# Mutating a minibinder against Salmonella gallinarum thiamine-phosphate synthase

The target was thiamine-phosphate synthase from Salmonella gallinarum.

Target sequence: MYQPDFPTVPFRLGLYPVVDSVAWIERLLEAGVRTIQLRIKDKRDEEVEADVIAAIALGRRYNARLFINDYWRLAIKHRAYGVHLGQEDLETTDLKAIQAAGLRLGVSTHDDMEIDVALAAKPSYIALGHVFPTQTKQMPSAPQGLAQLASHIERLADYPTVAIGGISLERATAVLATGVGSIAVVSAITQAADWRAATAQLLDIAGVGDE

Starting binder, 81 residues: SKEDKKEARRSRIEARRDAFQLINYLFELEDLIKEAANDKSGNEEKHAKKITKTLKKIAKQEKKLAKSAKKFAKAYKKAAQ

This is the structural model for those sequences.
Amino acid sequence: MYQPDFPTVPFRLGLYPVVDSVAWIERLLEAGVRTIQLRIKDKRDEEVEADVIAAIALGRRYNARLFINDYWRLAIKHRAYGVHLGQEDLETTDLKAIQAAGLRLGVSTHDDMEIDVALAAKPSYIALGHVFPTQTKQMPSAPQGLAQLASHIERLADYPTVAIGGISLERATAVLATGVGSIAVVSAITQAADWRAATAQLLDIAGVGDE
Amino acid sequence: SKEDKKEARRSRIEARRDAFQLINYLFELEDLIKEAANDKSGNEEKHAKKITKTLKKIAKQEKKLAKSAKKFAKAYKKAAQ
């Protein structure tokens, strides 16, 4: 049963691009994306604060669900829609501060044990990855595949879920057929020959999310 | 009955898993065919071995899916009484 300790998100978030620049945030919001993540790695808070501020402002301008990856202090300071965290972050992050600030929380998971850990935090959504082989993330674990994804969806029922990892345009429909609520993509857009066409096609498949 | 409905649910879940596993192998096969088509370096036997191995997985998985789908169809009819 979906009872988060953080503000809710709809079961369907739609197409959920994950990008590392404000320029990409702006392009994708202009193209109709309404759920998006800023993911910048290996920088200090002061090095990314201007980008975080700009991304949050763009998210508000387009009335979009913009998540900040990892930088939860900046997300609180600048009142983001939400924060996305990995498993390693759950023990070192002040989750109560995020909750008190009224931010949504998303948590990455890669197996049943990590799903158990994430559920104990009662987040707004759970990300399930990685589904297919990918080179976007450099910490390899075996891809779960569609069969294991489908099993997670049966277990999680009405909890908002996001599938991630190696999801391409040609795979997107099969991923959604598992019943997962949303799909997150990186290279399917940022490395597409025609990113506008790829984004439009992925939006046709996954939508912009529910209200 | 309650037992019949529980069996229909279990068999549905099993059949769904088997169907999605087959779909996953088909994506693997597609990737392998693309790799073979793009590789001009004379590795034809290596690519053929990978493709053949995946085709064997597909054939095995098709048989598995046929069994679980039949099990579900039977349980579904019984639960609908």

All structures and binding changes were computed predictions, with nothing measured at the bench.

## Design 1: R12→N and F20→K

Predicted binding by the R12→N, F20→K variant fell far behind that of the starting binder, which remained the reference. In the reference's first helix, R12 formed a salt bridge with target E154, and F20 lay against target L146, A150, A177 and T178. The variant could not be placed reliably on the target. Burying a charged lysine in that largely nonpolar patch would be costly, though the loss of R12 may also have mattered.

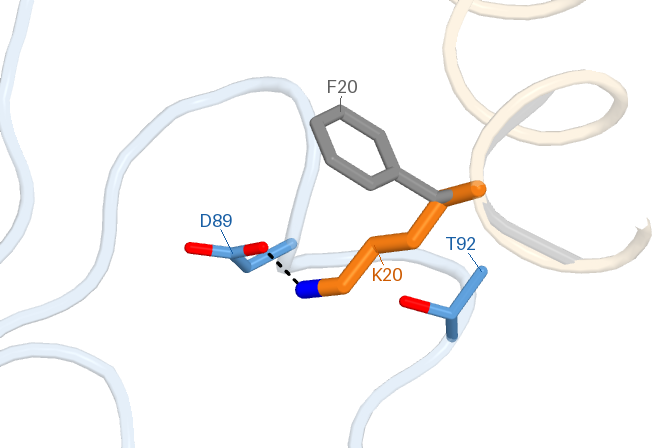
F20→K near target D89 and T92, with the old binder overlaid on the new pose, the old side chain gray, the new one orange and target residues blue. In every panel, a dashed line is a polar contact in that particular model; the text follows the consensus of the predictions, so the two can differ.

## Design 2: R16→K, R17→K and A73→I

Where R16→K, R17→K and A73→I were made, modelled affinity was roughly preserved, and the reference stood. Binder K16 kept the arginine's hydrogen bond to the target T178 backbone and added a salt bridge with target E154. Binder K17 exchanged a hydrogen bond to target S151 for packing against target A147 and S151. Position 73, in the binder's second helix, made no lasting contact. Salt bridges from binder R9 to target E154 and binder K34 to target E170 disappeared, perhaps offsetting the gains.

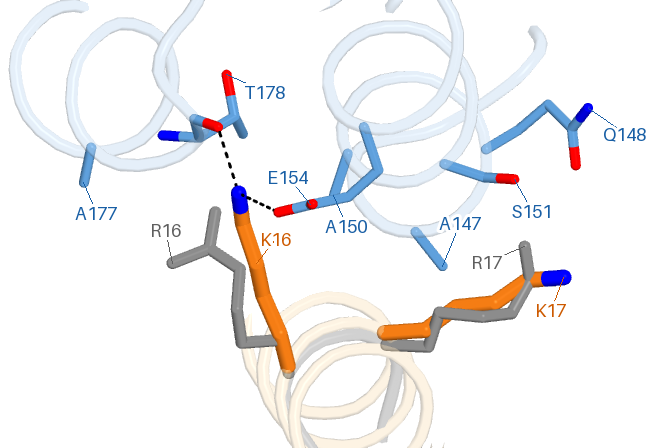
R16→K and R17→K among target A147, S151, E154 and T178.

## Design 3: R12→Y, I13→H and F27→V

With R12→Y, I13→H and F27→V, interaction with the target was predicted to be strongly disfavoured, and the mutations were dropped. Binder R12 and I13 had both met target E154, while the F27 ring had rested among target F132, L146, R171 and A174. No dependable binding arrangement emerged. Valine was probably too short to fill the ring's place, but its effect could not be separated from the other two mutations.

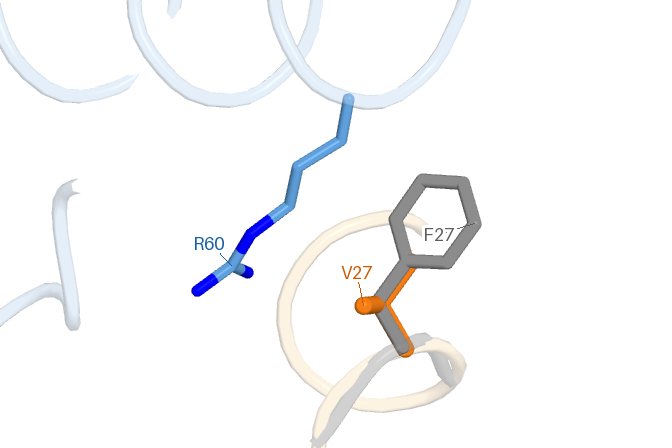
F27→V and target R60, with the old binder overlaid on the new pose.

## Design 4: N24→I and D31→Y

For this binder, N24→I with D31→Y greatly hindered predicted binding, so neither was kept. Binder N24 had hydrogen-bonded to the backbone of target L146, and binder D31 had paired with target R171. An isoleucine side chain cannot hydrogen-bond and tyrosine carries no negative charge, which may explain why the variant's position on the target became uncertain.

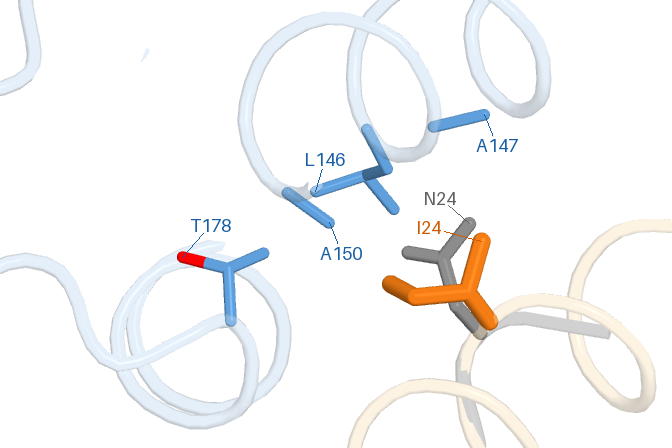
N24→I with target L146, A147, A150 and T178, the old binder superposed on the new pose.

## Design 5: R9→Y, Q21→A and N24→H

Computed binding by the R9→Y, Q21→A, N24→H variant trailed the reference by a wide margin, and it was set aside. Binder R9 had formed a salt bridge with target E154, Q21 had only grazed target A147, and N24 had bonded to the target L146 backbone. The new complex was too uncertain to interpret. The bulkier histidine may have fitted poorly so close to the target's main chain.

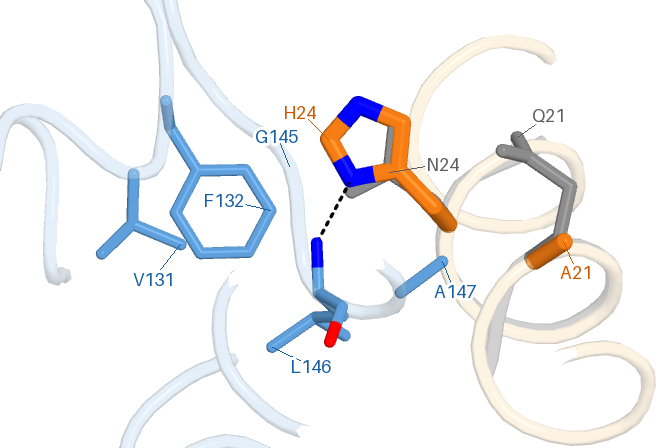
N24→H and Q21→A beside target F132, G145, L146 and A147.

## Design 6: F20→E and D31→W

Where F20→E and D31→W were made, predicted affinity dropped steeply, leaving the reference unchanged. The binder lost the ring that covered the patch around target L146 and A150, along with the acid that paired with target R171, and found no convincing placement. Both charges had now fared badly at binder position 20, consistent with a need for a nonpolar group, although neither was tried alone.

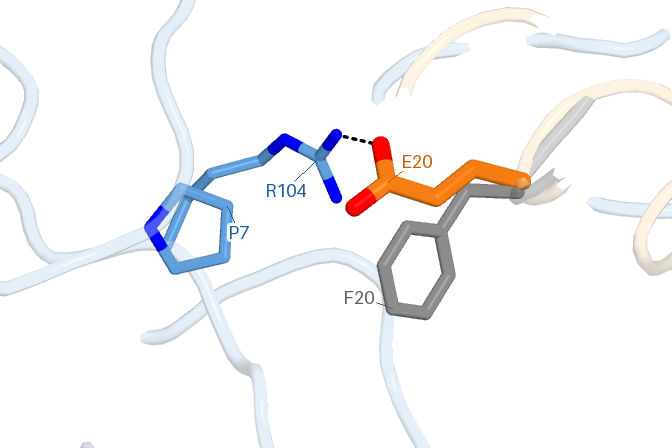
F20→E with target P7 and R104, the old binder overlaid on the new pose.

## Design 7: R12→K and R17→Y

With R12→K and R17→Y, the modelled interaction was slightly disfavoured, and the pair was not adopted. Binder K12 only brushed target E154, where arginine had made a salt bridge. Binder Y17 leaned on target A147 and S151 without the earlier hydrogen bond, and F20 gained contact with target A147. The extra packing seemingly did not quite repay the lost polar contacts.

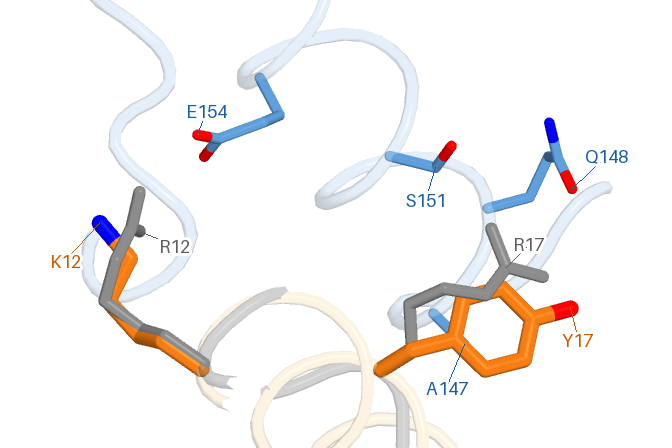
R17→Y and R12→K with target A147, Q148, S151 and E154.

## Design 8: I13→N and N24→V

For this binder, I13→N with N24→V severely hindered computed binding, and both were discarded. Binder I13 had rested against target E154, and N24 had bonded to the target L146 backbone; the variant had no trustworthy docking position. Like isoleucine before it, valine offered no polar group at position 24, which strengthened the suspicion that this hydrogen bond mattered.

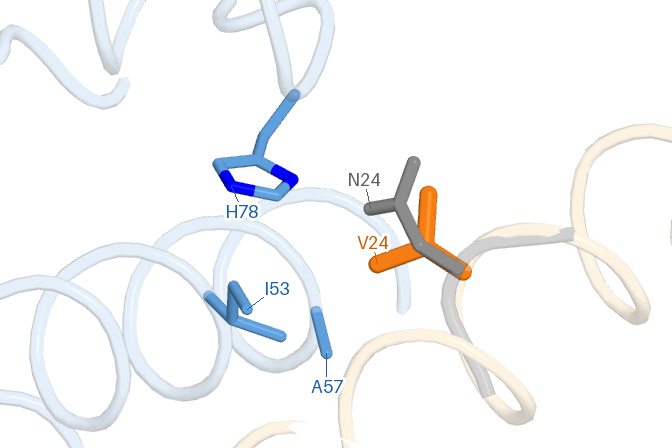
N24→V with target I53, A57 and H78, the old binder superposed on the new pose.

## Design 9: I13→N and F27→M

Predicted binding by the I13→N, F27→M variant trailed that of the reference, which was retained. Binder N13 still touched target E154. Binder M27 kept the ring's contacts with target F132, L146 and R171 but missed A174, suggesting that a flexible chain filled the site less fully. Binder R9 and R12 also lost their salt bridges to target E154, while R17 formed one and gave up its hydrogen bond to target S151.

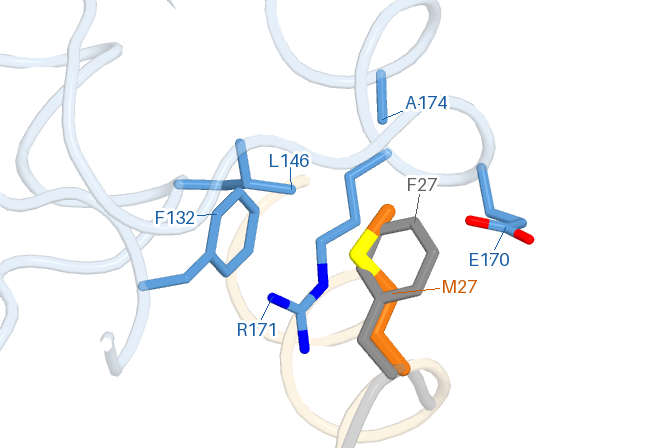
F27→M among target F132, L146, E170, R171 and A174.

## Design 10: I13→R and F27→L

Where I13→R and F27→L were made, expected affinity slipped, and the reference stayed. Binder R13 lay against target E154 as isoleucine had. Binder L27 reached target F132 and R171 but no longer L146 or A174, so hydrophobicity without the ring's reach appeared insufficient. The links from binder R9 to target E154 and binder R17 to target S151 were also lost.

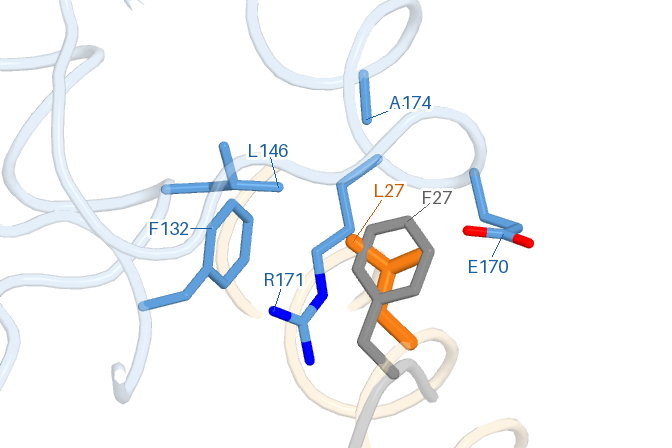
F27→L among target F132, L146, E170, R171 and A174.

## Design 11: R17→L and F27→L

With R17→L and F27→L, interaction was predicted to be heavily disfavoured, and the variant was dropped. It removed both the binder's hydrogen-bonding partner for target S151 and the ring beside target F132 and L146. Weakening both places together may have been too much, but the complex was too poorly defined to show why.

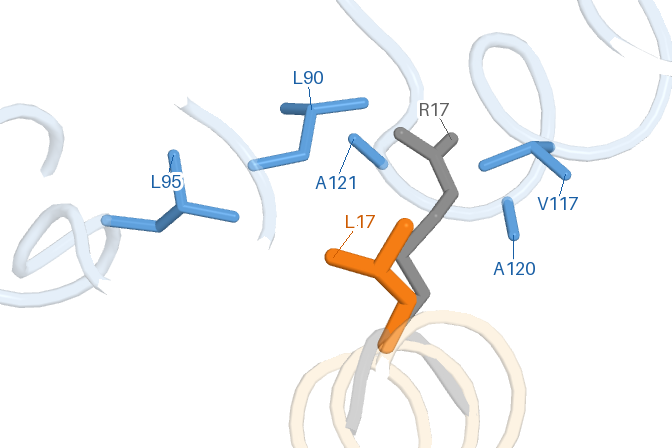
R17→L with target L90, L95, V117, A120 and A121, the old binder overlaid on the new pose.

## Design 12: R16→F and D31→E

For this binder, R16→F with D31→E sharply hindered modelled binding, and neither went forward. No reliable placement was found. Phenylalanine could not reproduce the hydrogen bond from binder R16 to the target T178 backbone. Glutamate retained the charge that had paired binder D31 with target R171, though its extra length might have disturbed the geometry. Either mutation could have been responsible.

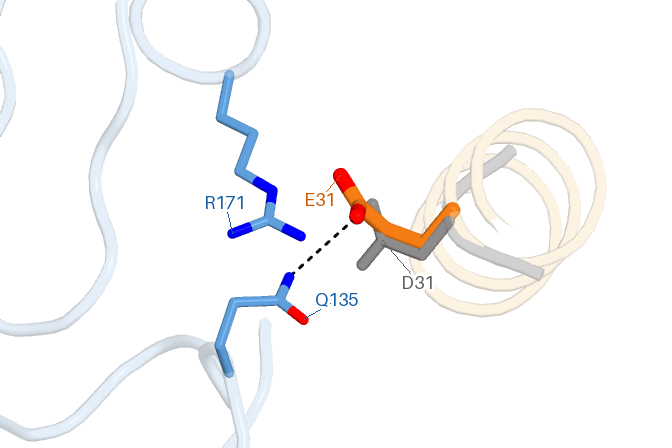
D31→E with target Q135 and R171.

## Design 13: S11→T and N24→D

Predicted binding by the S11→T, N24→D variant surpassed that of the reference, and it became the new reference. Binder position 11 made no persistent target contact before or after. Whereas binder N24 had hydrogen-bonded to the target L146 backbone, D24 bonded to the backbones of both L146 and A147 and nestled against target G145 and L146. Binder F20 also gained contact with target A147.

Target L146 and A147 begin a helix, where exposed backbone NH groups typically welcome a negative charge. Aspartate plausibly capped that helix end better than asparagine, which would also fit the poor results with isoleucine, histidine and valine. The contacts pointed to D24, although it was not tested apart from T11.

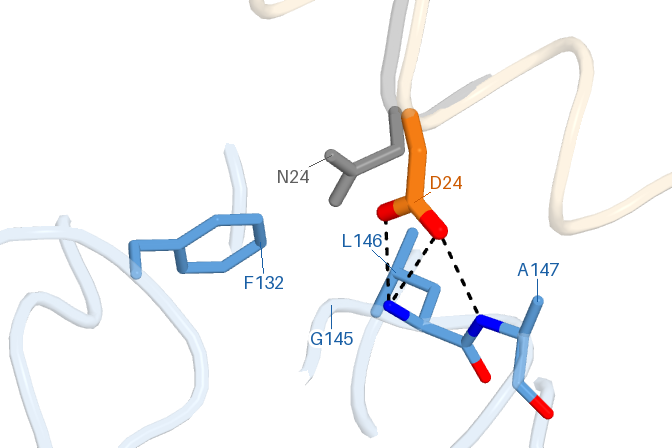
N24→D beside target F132, G145, L146 and A147.

## Design 14: R17→L and A73→I

Where R17→L and A73→I were made, computed affinity held about level, so the reference remained design 13. Binder L17 replaced a hydrogen bond to target S151 with packing against target A150 and S151, apparently an even trade. Binder I73 had no stable target contact. A close approach between the like charges of binder E30 and target E170 disappeared without evident net benefit.

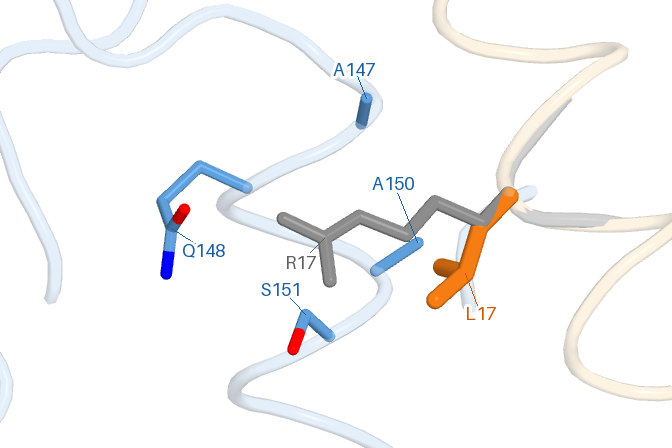
R17→L beside target A147, Q148, A150 and S151.

## Design 15: Q21→T and F27→W

With Q21→T and F27→W, the predicted interaction was strongly disfavoured, and the reference was kept. Binder T21 scarcely reached target A147, against which glutamine had packed. Binder W27 still met target F132, L146, R171 and A174, so its own contacts did not explain the drop. Farther along, binder R16 lost its bond to the target T178 backbone and F20 lost contact with target A177. The larger ring may have shifted the helix, or the shorter residue 21 may have supported it less well.

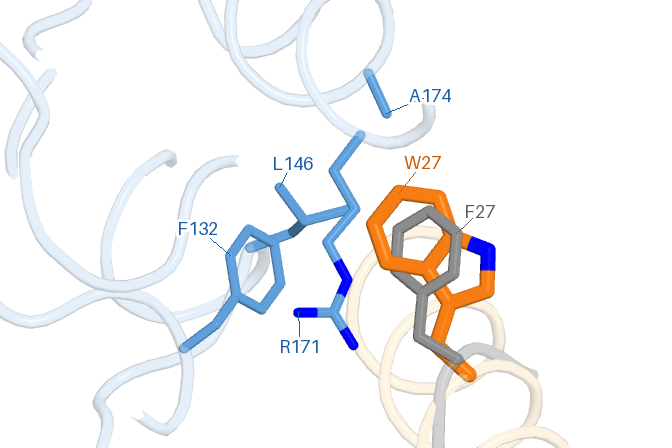
F27→W among target F132, L146, R171 and A174.

## Design 16: Q21→S and D24→V

For this binder, Q21→S with D24→V greatly hindered expected binding, and both were rejected. The variant settled into no credible position. Serine shortened the side chain that had lain against target A147, and valine removed the carboxylate that had bonded to the target L146 and A147 backbones. Loss of the proposed helix cap seemed the likelier cause, given the earlier results at binder position 24.

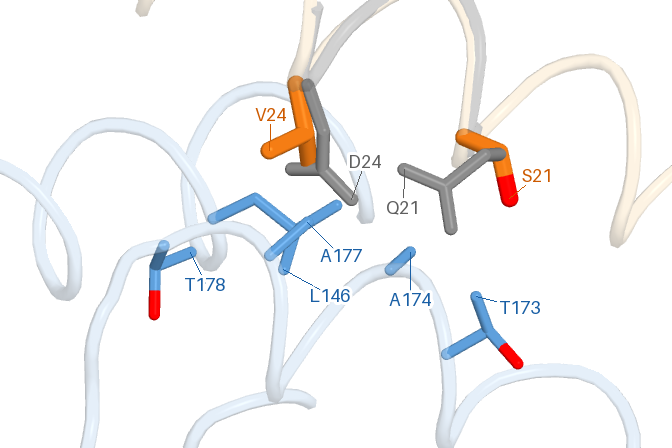
D24→V and Q21→S with target L146, A174, A177 and T178, the old binder superposed on the new pose.

## Design 17: F27→L and D31→R

Modelled binding by the F27→L, D31→R variant lagged far behind that of the reference, which stood. Binder L27 touched only target F132, giving up L146, R171 and A174. Binder R31 hardly met target R171, where aspartate had formed a salt bridge, and binder R16 lost a hydrogen bond to the target A177 backbone. An underfilled site and repulsion between arginines probably outweighed any relief from binder E30 no longer lying near target E170.

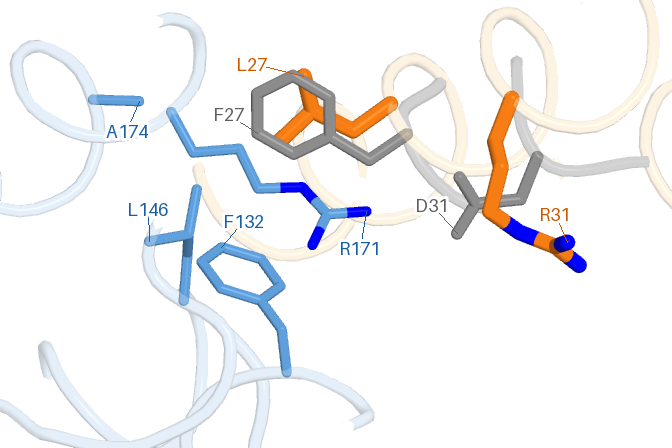
F27→L and D31→R with target F132, L146, R171 and A174.

## Design 18: I13→R, S41→D and T54→Q

Where I13→R, S41→D and T54→Q were made, predicted affinity climbed slightly, and all three entered the reference. Binder R13 lay against target E154 as isoleucine had, while binder R9 lost its salt bridge to that residue. Positions 41, in the binder's loop, and 54, in its second helix, had no sustained target contact before or after. A positive charge near target E154 was chemically reasonable, but the contacts did not clearly explain the small gain, and R13 had also appeared in the poorer design 10.

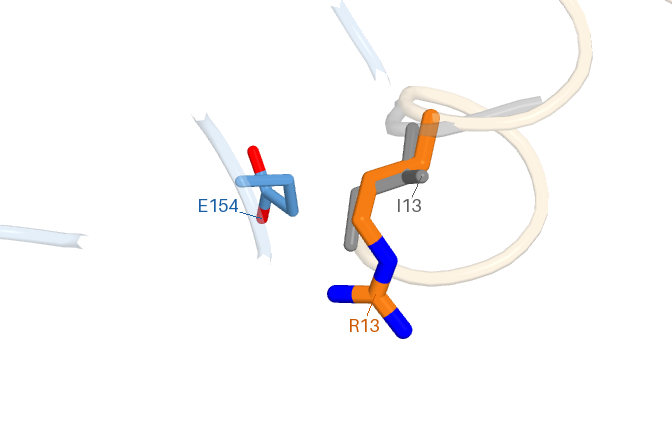
I13→R beside target E154.

## Design 19: R17→L and I23→L

With R17→L and I23→L, interaction was predicted to be slightly favoured, and both were carried forward. Binder position 17 moved its packing from target S151 to A150, while L23 touched target L146 just as isoleucine had. Since R17→L had been part of a neutral pair in design 14, the small gain may have reflected the shape of L23 or the changed surrounding sequence.

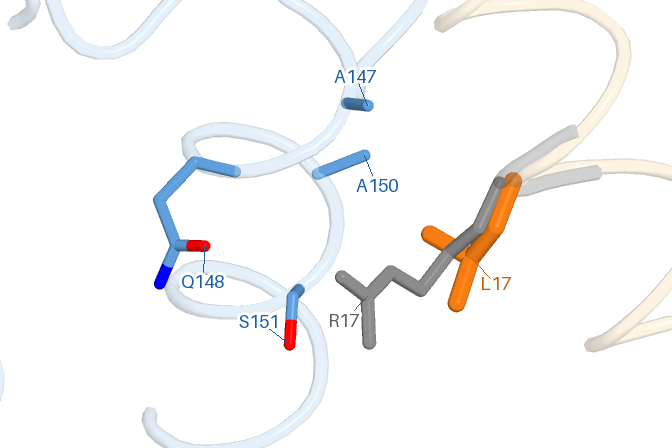
R17→L with target A147, Q148, A150 and S151.

## The resulting binder: S11→T, I13→R, R17→L, I23→L, N24→D, S41→D and T54→Q

Design 19 was the best overall, with a confidently modelled interface and predicted binding far better than that of the starting binder.

Final sequence: SKEDKKEARRTRREARLDAFQLLDYLFELEDLIKEAANDKDGNEEKHAKKITKQLKKIAKQEKKLAKSAKKFAKAYKKAAQ

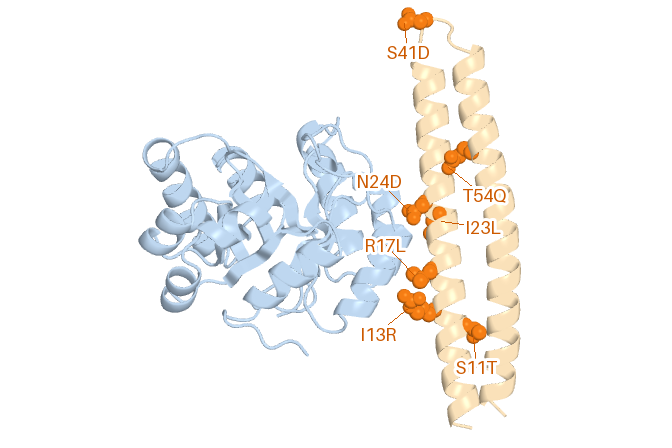
The whole final complex, with the target pale blue, the binder pale orange and side chains that differ from the start as orange spheres.

## What the predictions favoured against this target

The predictions favoured a binder helix presenting F20, D24 and F27 along one face. F20 covered target L146, A147, A150, A177 and T178, and F27 fitted among target F132, L146, R171 and A174. Between them, the short, acidic D24 hydrogen-bonded to the target backbone at L146 and A147. Binder L17, Q21 and L23 extended the packing onto target A150, A147 and L146, respectively.

Complementary polar groups flanked this core. Binder R13 formed a salt bridge with target E154, and R16 bonded to the target A177 and T178 backbones, with lysine apparently tolerated in its place. At the other end, the acidic binder residues E30 and D31 paired with target R171, although E30 remained close to target E170. Binder position 17 seemed comparatively permissive.

Predicted binding suffered in designs with a charge at binder position 20, a branched hydrophobic residue or histidine at 24, a smaller or larger side chain at 27, phenylalanine at 16, or any tested replacement of Q21 or D31. Because mutations always came in combination, each preference remained an inference. Together they favoured keeping both phenylalanines, offering aspartate to the target's exposed helix end, and matching the charges on either side.